Interviewer: What is the target?

Designer: Hydrogenase 3 maturation endopeptidase HyCI, or possibly one domain of it, from an unclassified Candidatus Omnitrophota organism. The binder is a nanobody.

Interviewer: The target sequence is MKKNIKDKISRIVKKGGVVFMGVGNPLRSDDYAGLYVISKLKGDIFIDAGQMPENYTGRIAKIKPRKVLIVDAVDFKAAPGEIGIFDASQAGEFNFSTHGMSLGLFSSQLKQYGVESVLLVGIQPQSLEIKENTLSAVVKKTADELIEILKGGV

The starting nanobody is QVKLQESGGGLVQPGESLTLSCAVSVRVSTIELLGWYRQAPGKQREMVASIMNTGSLYYLDSVKGRFTVSRDNTKNTVKLQMNSLKPEDTAIYYCNALVDEDGILRPYWGQGTQVTVSS

Folding the sequences together gives this model.
């Protein structure tokens, strides 16, 4: 993981007031990455949203976080396992994820509940083939590094 | 604010070539991803080609071997060389940049340039 991205995520986590959501499909290889990350974390601020993050707006509204960080596989044409941070409200403009338009709408809904920002932490997939609960080695390495950063904030 | 402006579009015959150019208001070497999208009438916008700051390239399958994306750090431009043009390449072509702003990647778009390949 690039140092500037690691440092950015670490600063966000250290400041607090963050809810983390995993989004993805555990049946499609590296599209499992967001769910895998969340599965290794415990607490009310870690939400396994599956493919339906909009089902959790009520729970987020009760927590009243400053920020929401969505972990997802994102094809932004980087090398496999690369990680980027995006404004989720602009996710529909990127055309790099099948989840992009729904995440943009979801971000707008959360901002109406007083969330300051909704960020997308995207991991570049290597494979999206139909395989259950499987991460490529390069994506798993990045996911495990992210898990360690998020554990440091709890 | 990052600004992008396309040029080089026009009307050509099948089999001919065009070069699209995109002037960028910031150093192209500092942009995370520079690319070209196109949108044909009645179709969704699609990424055609891109180049990462690392040098990684992407091409849409239907243009592989015919199109080449490149950047010129001296002229501060990104280019799309389009060879062996076909009627199905007719579209508005948009320049796009993914720019790192305080650790957040943000998209910027040009206004588009029309490419028409006569049928």
């Amino acid at each position: 993981m690039k140092k500037n991205i690691k440092d950015k995520i670490s600063r966000i986590v250290k400041k607090g007031g963050v809810v983390f959501m995993g989004v993805g499909n555990p049946l499609r290889s590296d599209d499992y990455a967001g769910l895998y990350v969340i599965s290794k974390l415990k607490g009310d601020i870690f939400i396994d949203a599956g493919q339906m993050p909009e089902n959790y707006t009520g729970r987020i509204a009760k927590i009243k976080p400053r920020k929401v960080l969505i972990v997802d596989a994102v094809d932004f044409k980087a090398a496999p396992g690369e990680i980027g941070i995006f404004d989720a409200s602009q996710a529909g403009e990127f055309n790099f994820s099948t989840h992009g338009m729904s995440l943009g709408l979801f971000s707008s809904q959360l901002k109406q509940y007083g969330v300051e920002s909704v960020l997308l932490v995207g991991i570049q997939p290597q494979s999206l083939e139909i395989k259950e609960n499987t991460l490529s080695a390069v994506v798993k390495k990045t996911a495990d590094e992210l898990i360690e950063i998020l554990k440091g904030g709890v | 604010q990052v600004k992008l402006q396309e040029s080089g579009g026009g009307l050509v015959q099948p089999g001919e070539s065009l070069t699209l150019s995109c002037a960028v208001s910031v150093r192209v070497s500092t942009i995370e991803l520079l690319g070209w999208y196109r949108q044909a009438p009645g179709k969704q916008r699609e990424m055609v080609a891109s180049i990462m700051n690392t040098g990684s390239l992407y091409y849409l399958d239907s243009v592989k071997g015919r199109f080449t994306v490149s950047r010129d750090n001296t002229k501060n431009t990104v280019k799309l060389q389009m060879n062996s043009l076909k009627p199905e390449d007719t579209a508005i072509y948009y320049c796009n940049a993914l720019v790192d702003e305080d650790g957040i990647l943000r998209p910027y778009w040009g206004q588009g340039t029309q490419v028409t390949v006569s049928s």

Where do they meet?

Designer: Numbering each chain sequentially, the binder's CDR3 lies along the target's Ile85–Asp87 strand, reaching helical Lys8 and loop residue Phe94. CDR1 and CDR2 face the target's Lys2, Lys77 and Ala78. Every structure and effect on binding here is computed, not measured.

Interviewer: What does Leu33→Phe + Met52→Leu + Gly103→Asp do?

Designer: Leu33 and Met52 rest against the target's Lys77, and Gly103 grazes its Ile5 and Ile85. The calculation strongly disfavors this mutant. Asp103 hydrogen-bonds to the target's Asn4, but Phe33 and Leu52 only skim Lys77, so looser packing may contribute.

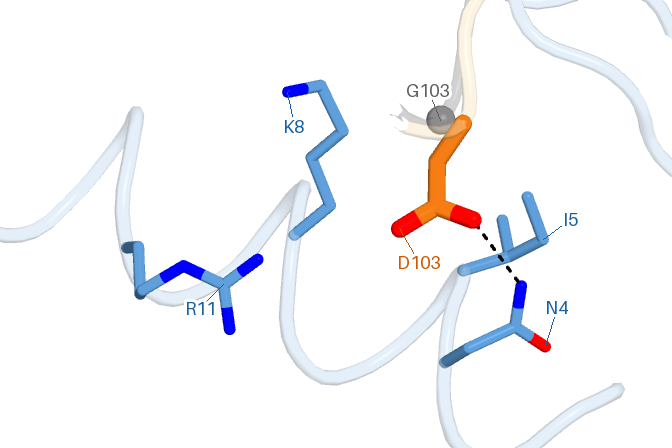
Gly103→Asp near the target's Asn4, Ile5, Lys8 and Arg11, with the old side chain gray, the new one orange and target residues blue. Only one of the repeated predictions is pictured each time, with dashes for its possible hydrogen bonds; the text follows the consensus of the predictions, so the two can differ.

Interviewer: And Ser56→Val + Ile104→Lys?

Designer: Ser56 has no lasting contact, while Ile104 lies against the target's Ile85 and Phe86. The pair is predicted to be very damaging. No reliable binding arrangement emerges, perhaps because a charge suits that hydrophobic spot poorly.

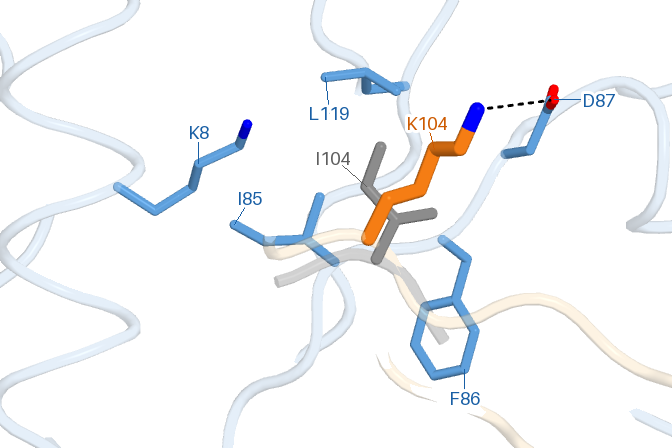
Ile104→Lys with the target's Lys8, Ile85, Phe86 and Asp87.

Interviewer: What about Met52→Arg + Ser56→Val?

Designer: Met52 touches the target's Lys77 and Ala78; Ser56 is free. The calculation favors this mutant, making it the current lead. Arg52 forms a salt bridge with the target's Glu82 and hydrogen-bonds to the backbone of Phe76 and Lys77. Val56 makes no lasting contact, so arginine is the likelier cause, though it is not isolated.

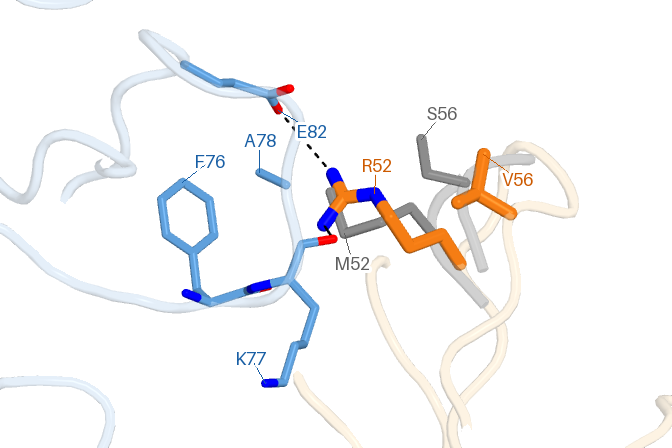
Met52→Arg + Ser56→Val beside the target's Phe76, Lys77, Ala78 and Glu82.

Interviewer: How does Leu33→Gln + Arg106→Met + Pro107→Phe compare?

Designer: On the target, Leu33 meets Lys77, Arg106 pairs with Asp87, and Pro107 touches Gln90, Glu93 and Phe94. The combination is predicted to be advantageous and becomes the current lead. Phe107 nestles against the target's Phe86 and Phe94, and its backbone hydrogen-bonds to Gln90. That aromatic packing may outweigh Met106's loss of the salt bridge and Gln33's lighter contact.

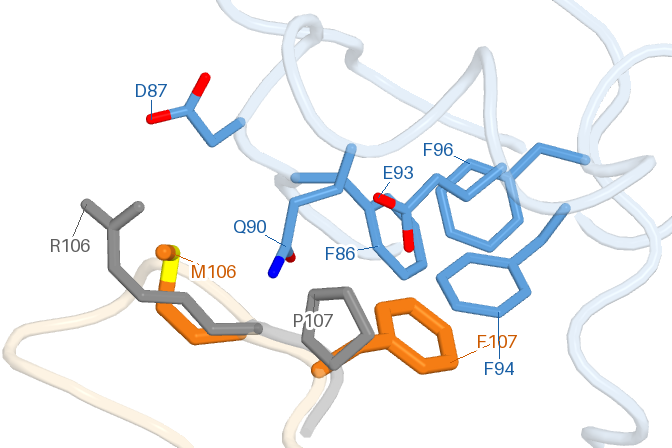
Pro107→Phe + Arg106→Met among the target's Phe86, Asp87, Gln90 and Phe94.

Interviewer: What happens with Leu98→Trp + Leu105→Ile?

Designer: Both leucines touch the target's Phe86, and Leu105 pairs backbone to backbone with its Ile85. This is heavily disfavored by the calculation. Ile105 keeps those contacts and Trp98 adds the target's Phe76 and Phe96, but the binder's Arg52 loses Glu82. The larger ring may shift the binder.

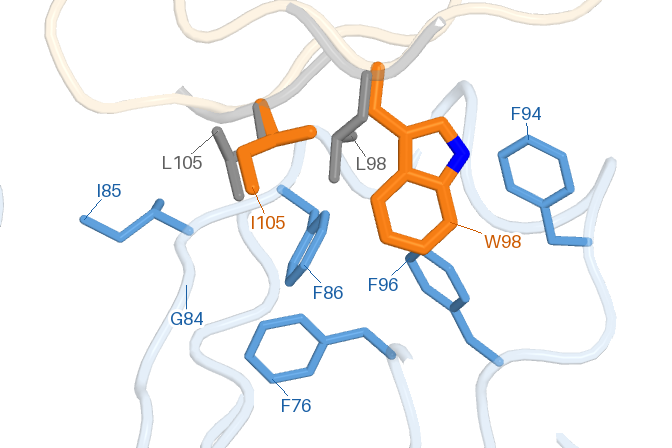
Leu105→Ile + Leu98→Trp with the target's Phe76, Ile85, Phe86 and Phe96.

Interviewer: And Arg52→Ile + Phe107→Met?

Designer: Arg52 pairs with the target's Glu82, though near its like-charged Lys2; Phe107 contacts its Phe86 and Phe94. The prediction is damaging. Ile52 cannot form the salt bridge, and Met107 keeps Phe94 but loses Phe86. Either loss could matter.

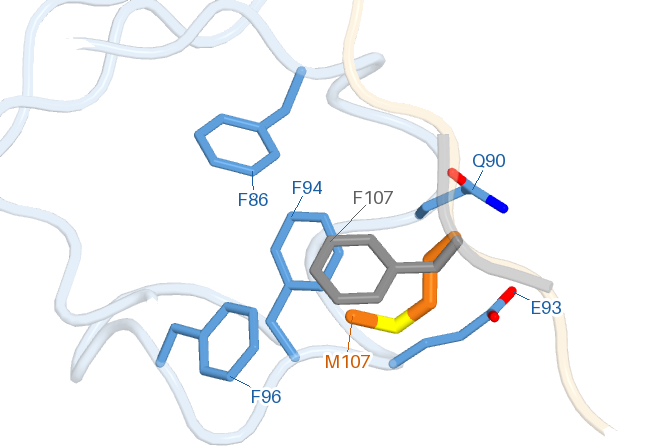
Phe107→Met near the target's Phe86, Gln90, Glu93 and Phe94.

Interviewer: How about Arg52→Lys + Ile104→Ser?

Designer: Arg52 holds the target's Glu82, and Ile104 sits against its Lys8, Ile85 and Phe86. The calculation disfavors this by a wide margin and finds no dependable placement. Lysine preserves the charge, so I suspect the loss of isoleucine's nonpolar bulk, although arginine's shape may also count.

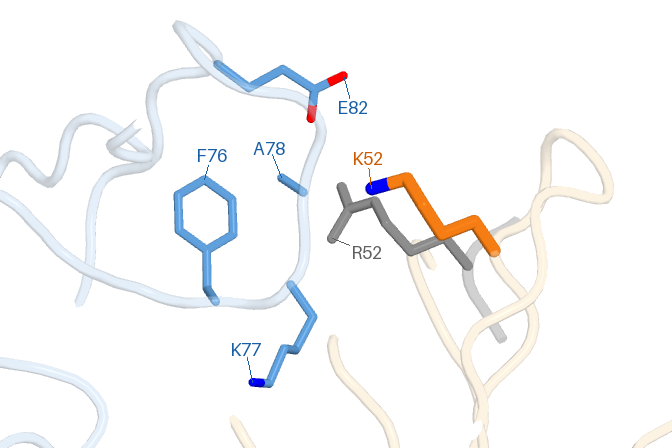
Arg52→Lys beside the target's Phe76, Lys77, Ala78 and Glu82.

Interviewer: What of Glu32→Lys + Gly103→Val + Met106→Lys?

Designer: Glu32 pairs with the target's Lys2, Gly103 brushes its Ile5, Lys8 and Ile85, and Met106 leans on its Asp87. The mutant is disfavored by the calculation. Val103 gains helix contacts, but Lys106 hardly reaches Asp87, and Lys32 puts a positive charge beside Lys2, probably replacing attraction with repulsion.

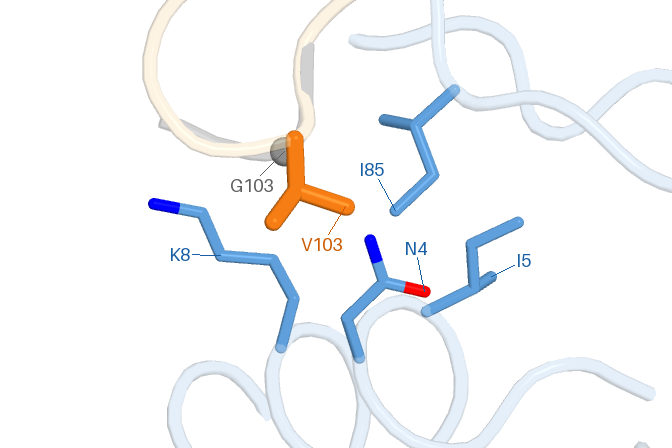
Gly103→Val with the target's Asn4, Ile5, Lys8 and Ile85.

Interviewer: And Glu32→Ala + Ile104→Tyr?

Designer: Glu32 supplies the salt bridge to the target's Lys2, and Ile104 the packing around its Ile85. Predicted damage is severe, with no trustworthy model of the complex. Alanine removes the charge and tyrosine may be too bulky, but their effects cannot be separated.

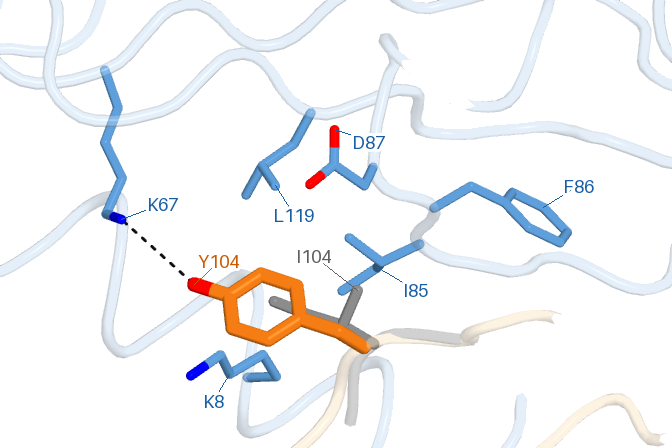
Ile104→Tyr among the target's Lys8, Ile85, Phe86 and Leu119.

Interviewer: What does Tyr58→Gln + Gly103→Trp do?

Designer: Tyr58 lies against the target's Lys77, and Gly103 just reaches its Lys8. The calculation disfavors the pair. Gln58 adds a hydrogen bond to Lys77's backbone and Trp103 presses on Lys8, but the binder's Asp102 and Ile104 each lose a contact with Lys8. Tryptophan may displace its neighbors.

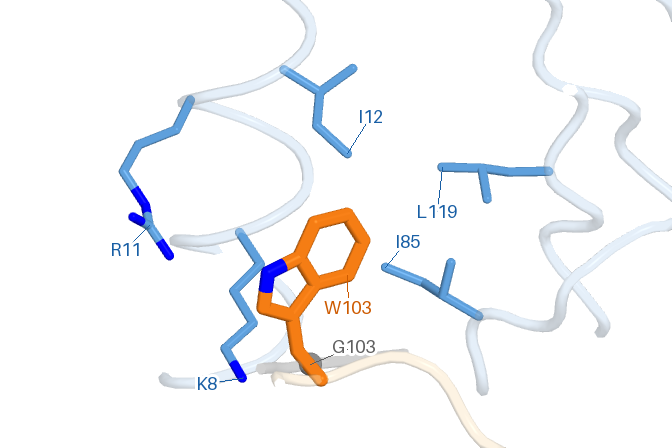
Gly103→Trp near the target's Lys8, Arg11, Ile12 and Ile85.

Interviewer: How does Gly103→Arg + Leu105→Met fare?

Designer: Gly103 makes only glancing contacts, while Leu105 holds the target's Ile85 and Phe86. It is predicted to be damaging. Met105 keeps the backbone pairing and adds the target's Phe76 and Gly84. Arg103 meets its Asn4 and Lys8, while the binder's Ile104 loses Lys8, again suggesting crowding.

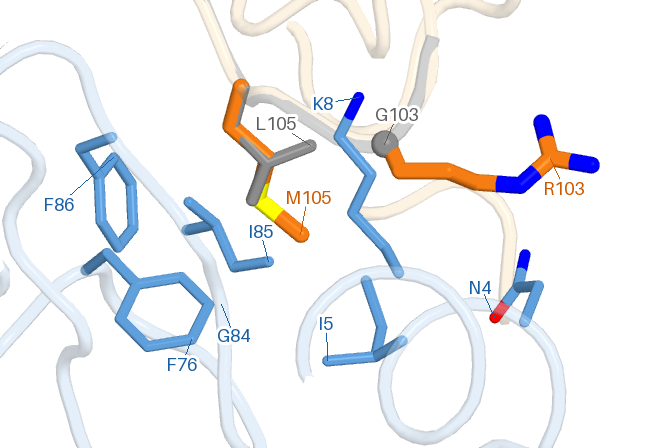
Leu105→Met + Gly103→Arg with the target's Asn4, Lys8, Phe76 and Phe86.

Interviewer: And Tyr58→Asp + Gly103→Trp?

Designer: Again, Tyr58 starts on the target's Lys77 and Gly103 near its Lys8. This is strongly disfavored by the calculation. Asp58 gains a salt bridge to Lys77, while the binder's Glu32 loses its own to Lys2. Only position 58 differs from the Gln58 mutant, so aspartate appears the poorer choice despite its complementary charge.

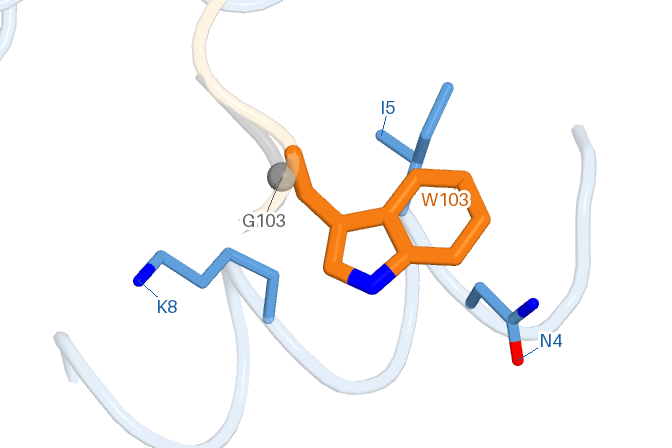
Gly103→Trp beside the target's Asn4, Ile5 and Lys8.

Interviewer: What about Gln33→Phe + Gly103→Lys?

Designer: Gln33 skims the target's Phe76 and Lys77, and Gly103 its Ile5, Lys8 and Ile85. Here the calculation predicts substantial damage. Phe33 rests on Lys77 and Lys103 on the target's Asn4 and Lys8, but the binder's Glu32 loses Lys2 and its Ile104 loses Ile85. The added bulk may unseat the loops.

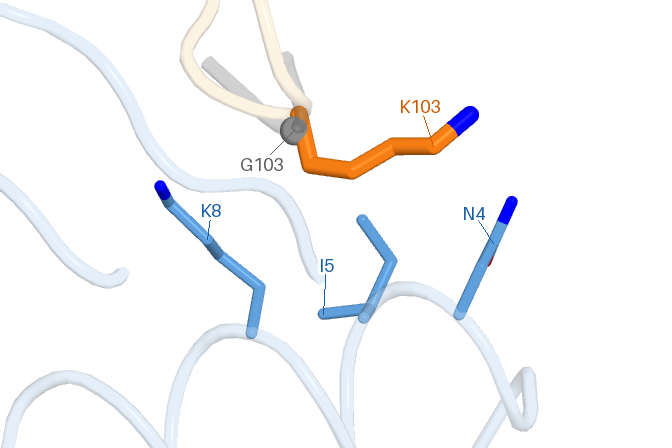
Gly103→Lys with the target's Asn4, Ile5 and Lys8.

Interviewer: And Gly103→Leu + Leu105→Pro?

Designer: Gly103 sits lightly by the target's helix, and Leu105 hydrogen-bonds to its Ile85 backbone. The mutant is sharply disfavored by the calculation. Leu103 gains helix contacts, but the Ile85 pairing disappears, probably because proline has no backbone NH to donate. The binder's Glu32 also loses its salt bridge.

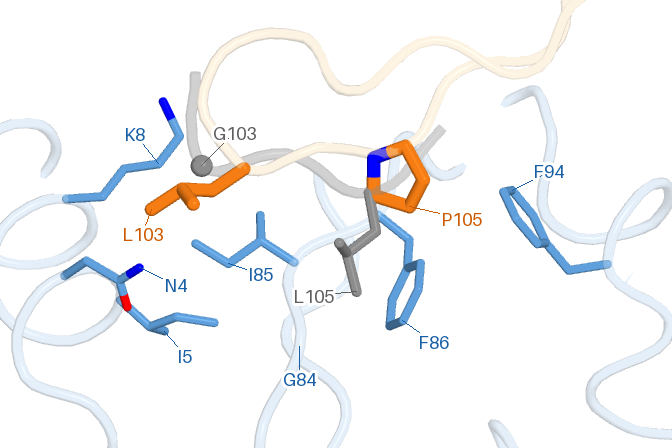
Leu105→Pro + Gly103→Leu near the target's Ile5, Lys8, Ile85 and Phe86.

Interviewer: What happens with Leu105→Trp + Met106→Arg?

Designer: Leu105 engages the target's Ile85 and Phe86, and Met106 touches its Asp87. These swaps are predicted to be advantageous, giving a new current lead. Trp105 spreads across the target's Ile5, Phe76 and Gly84 through Phe86, with backbone bonds to Ile85 and Asp87. Arg106 restores the Asp87 salt bridge, and the binder's Ile104 shifts toward Asp87 and Leu119. Both swaps plausibly help.

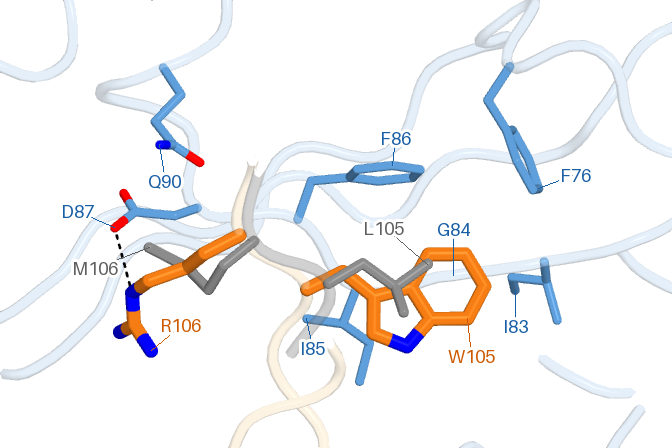
Leu105→Trp + Met106→Arg along the target's Phe76, Ile85, Phe86 and Asp87.

Interviewer: How about Glu32→Thr + Val56→Thr + Gly103→Arg?

Designer: Glu32 pairs with the target's Lys2, Val56 grazes its Lys77–Ala79 loop, and Gly103 brushes its Lys8 and Ile85. The calculation weighs heavily against this mutant. Arg103 reaches the target's Asn4 and Lys8, but neither threonine holds a contact, and the binder's Gln33, Arg52 and Leu98 each lose one. Removing the salt bridge may loosen a wider area.

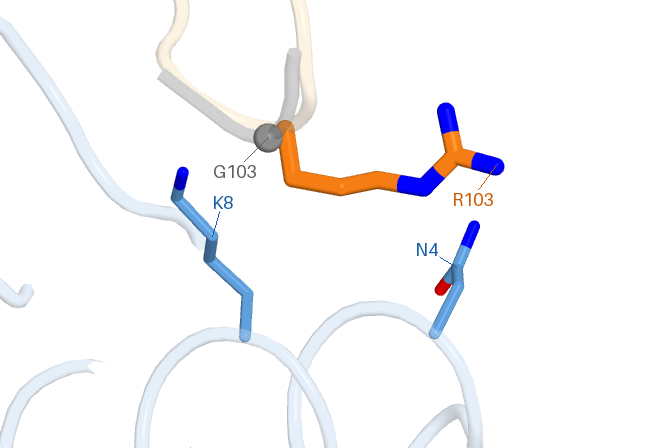
Gly103→Arg beside the target's Asn4 and Lys8.

Interviewer: And Tyr58→Asp + Leu98→Tyr?

Designer: Tyr58 covers the target's Lys77, and Leu98 touches its Phe86. The pair is predicted to be highly damaging. No credible arrangement results, so contacts cannot explain it, though Asp58 and a large ring at 98 each appear in earlier disfavored mutants.

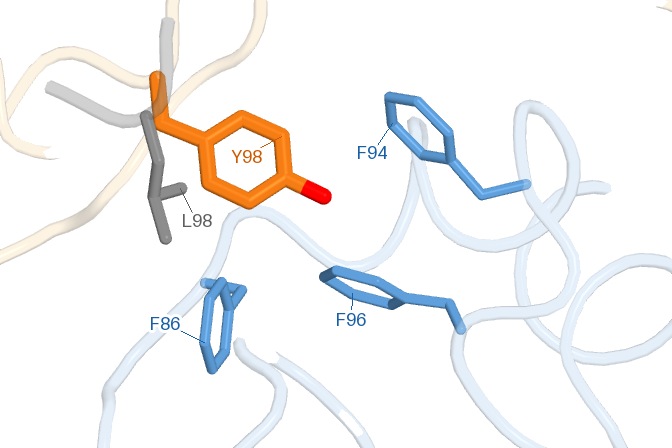
Leu98→Tyr near the target's Phe86, Phe94 and Phe96.

Interviewer: Which design comes out best overall?

Designer: The current lead, carrying Leu33→Gln + Met52→Arg + Ser56→Val + Leu105→Trp + Pro107→Phe, with the original Arg106 restored. The calculation strongly favors it over the start and models its interface confidently.

Its sequence is QVKLQESGGGLVQPGESLTLSCAVSVRVSTIEQLGWYRQAPGKQREMVASIRNTGVLYYLDSVKGRFTVSRDNTKNTVKLQMNSLKPEDTAIYYCNALVDEDGIWRFYWGQGTQVTVSS

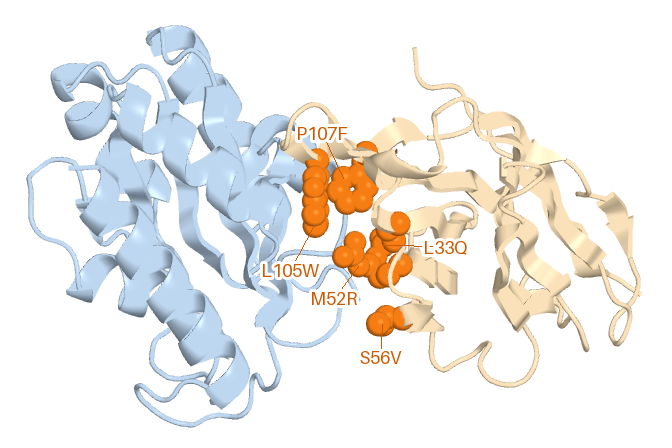
The whole final complex, with the target pale blue, the binder pale orange and side chains differing from the start as orange spheres.

Interviewer: So what does this target want from a binder?

Designer: The predictions favor a CDR3 that pairs its backbone with the target's Ile85–Asp87 strand and covers the nearby phenylalanines, using aromatic Trp105 and Phe107 alongside aliphatic Leu98 and Ile104. Around that core they favor complementary charges: the binder's Glu32, Arg52, Asp102 and Arg106 meet the target's Lys2, Glu82, Lys8 and Asp87, respectively. The binder's Tyr58 rests on Lys77, and its Gln33 hydrogen-bonds to the Phe76 backbone.

They argue against replacing Gly103, Ile104 or Glu32, and against proline at 105, large rings at 98 or aspartate at 58. These swaps all come with others, so individual blame is uncertain. Still, every mutant with a side chain at 103 is disfavored despite new contacts there, suggesting that the loop needs glycine's small size or flexibility.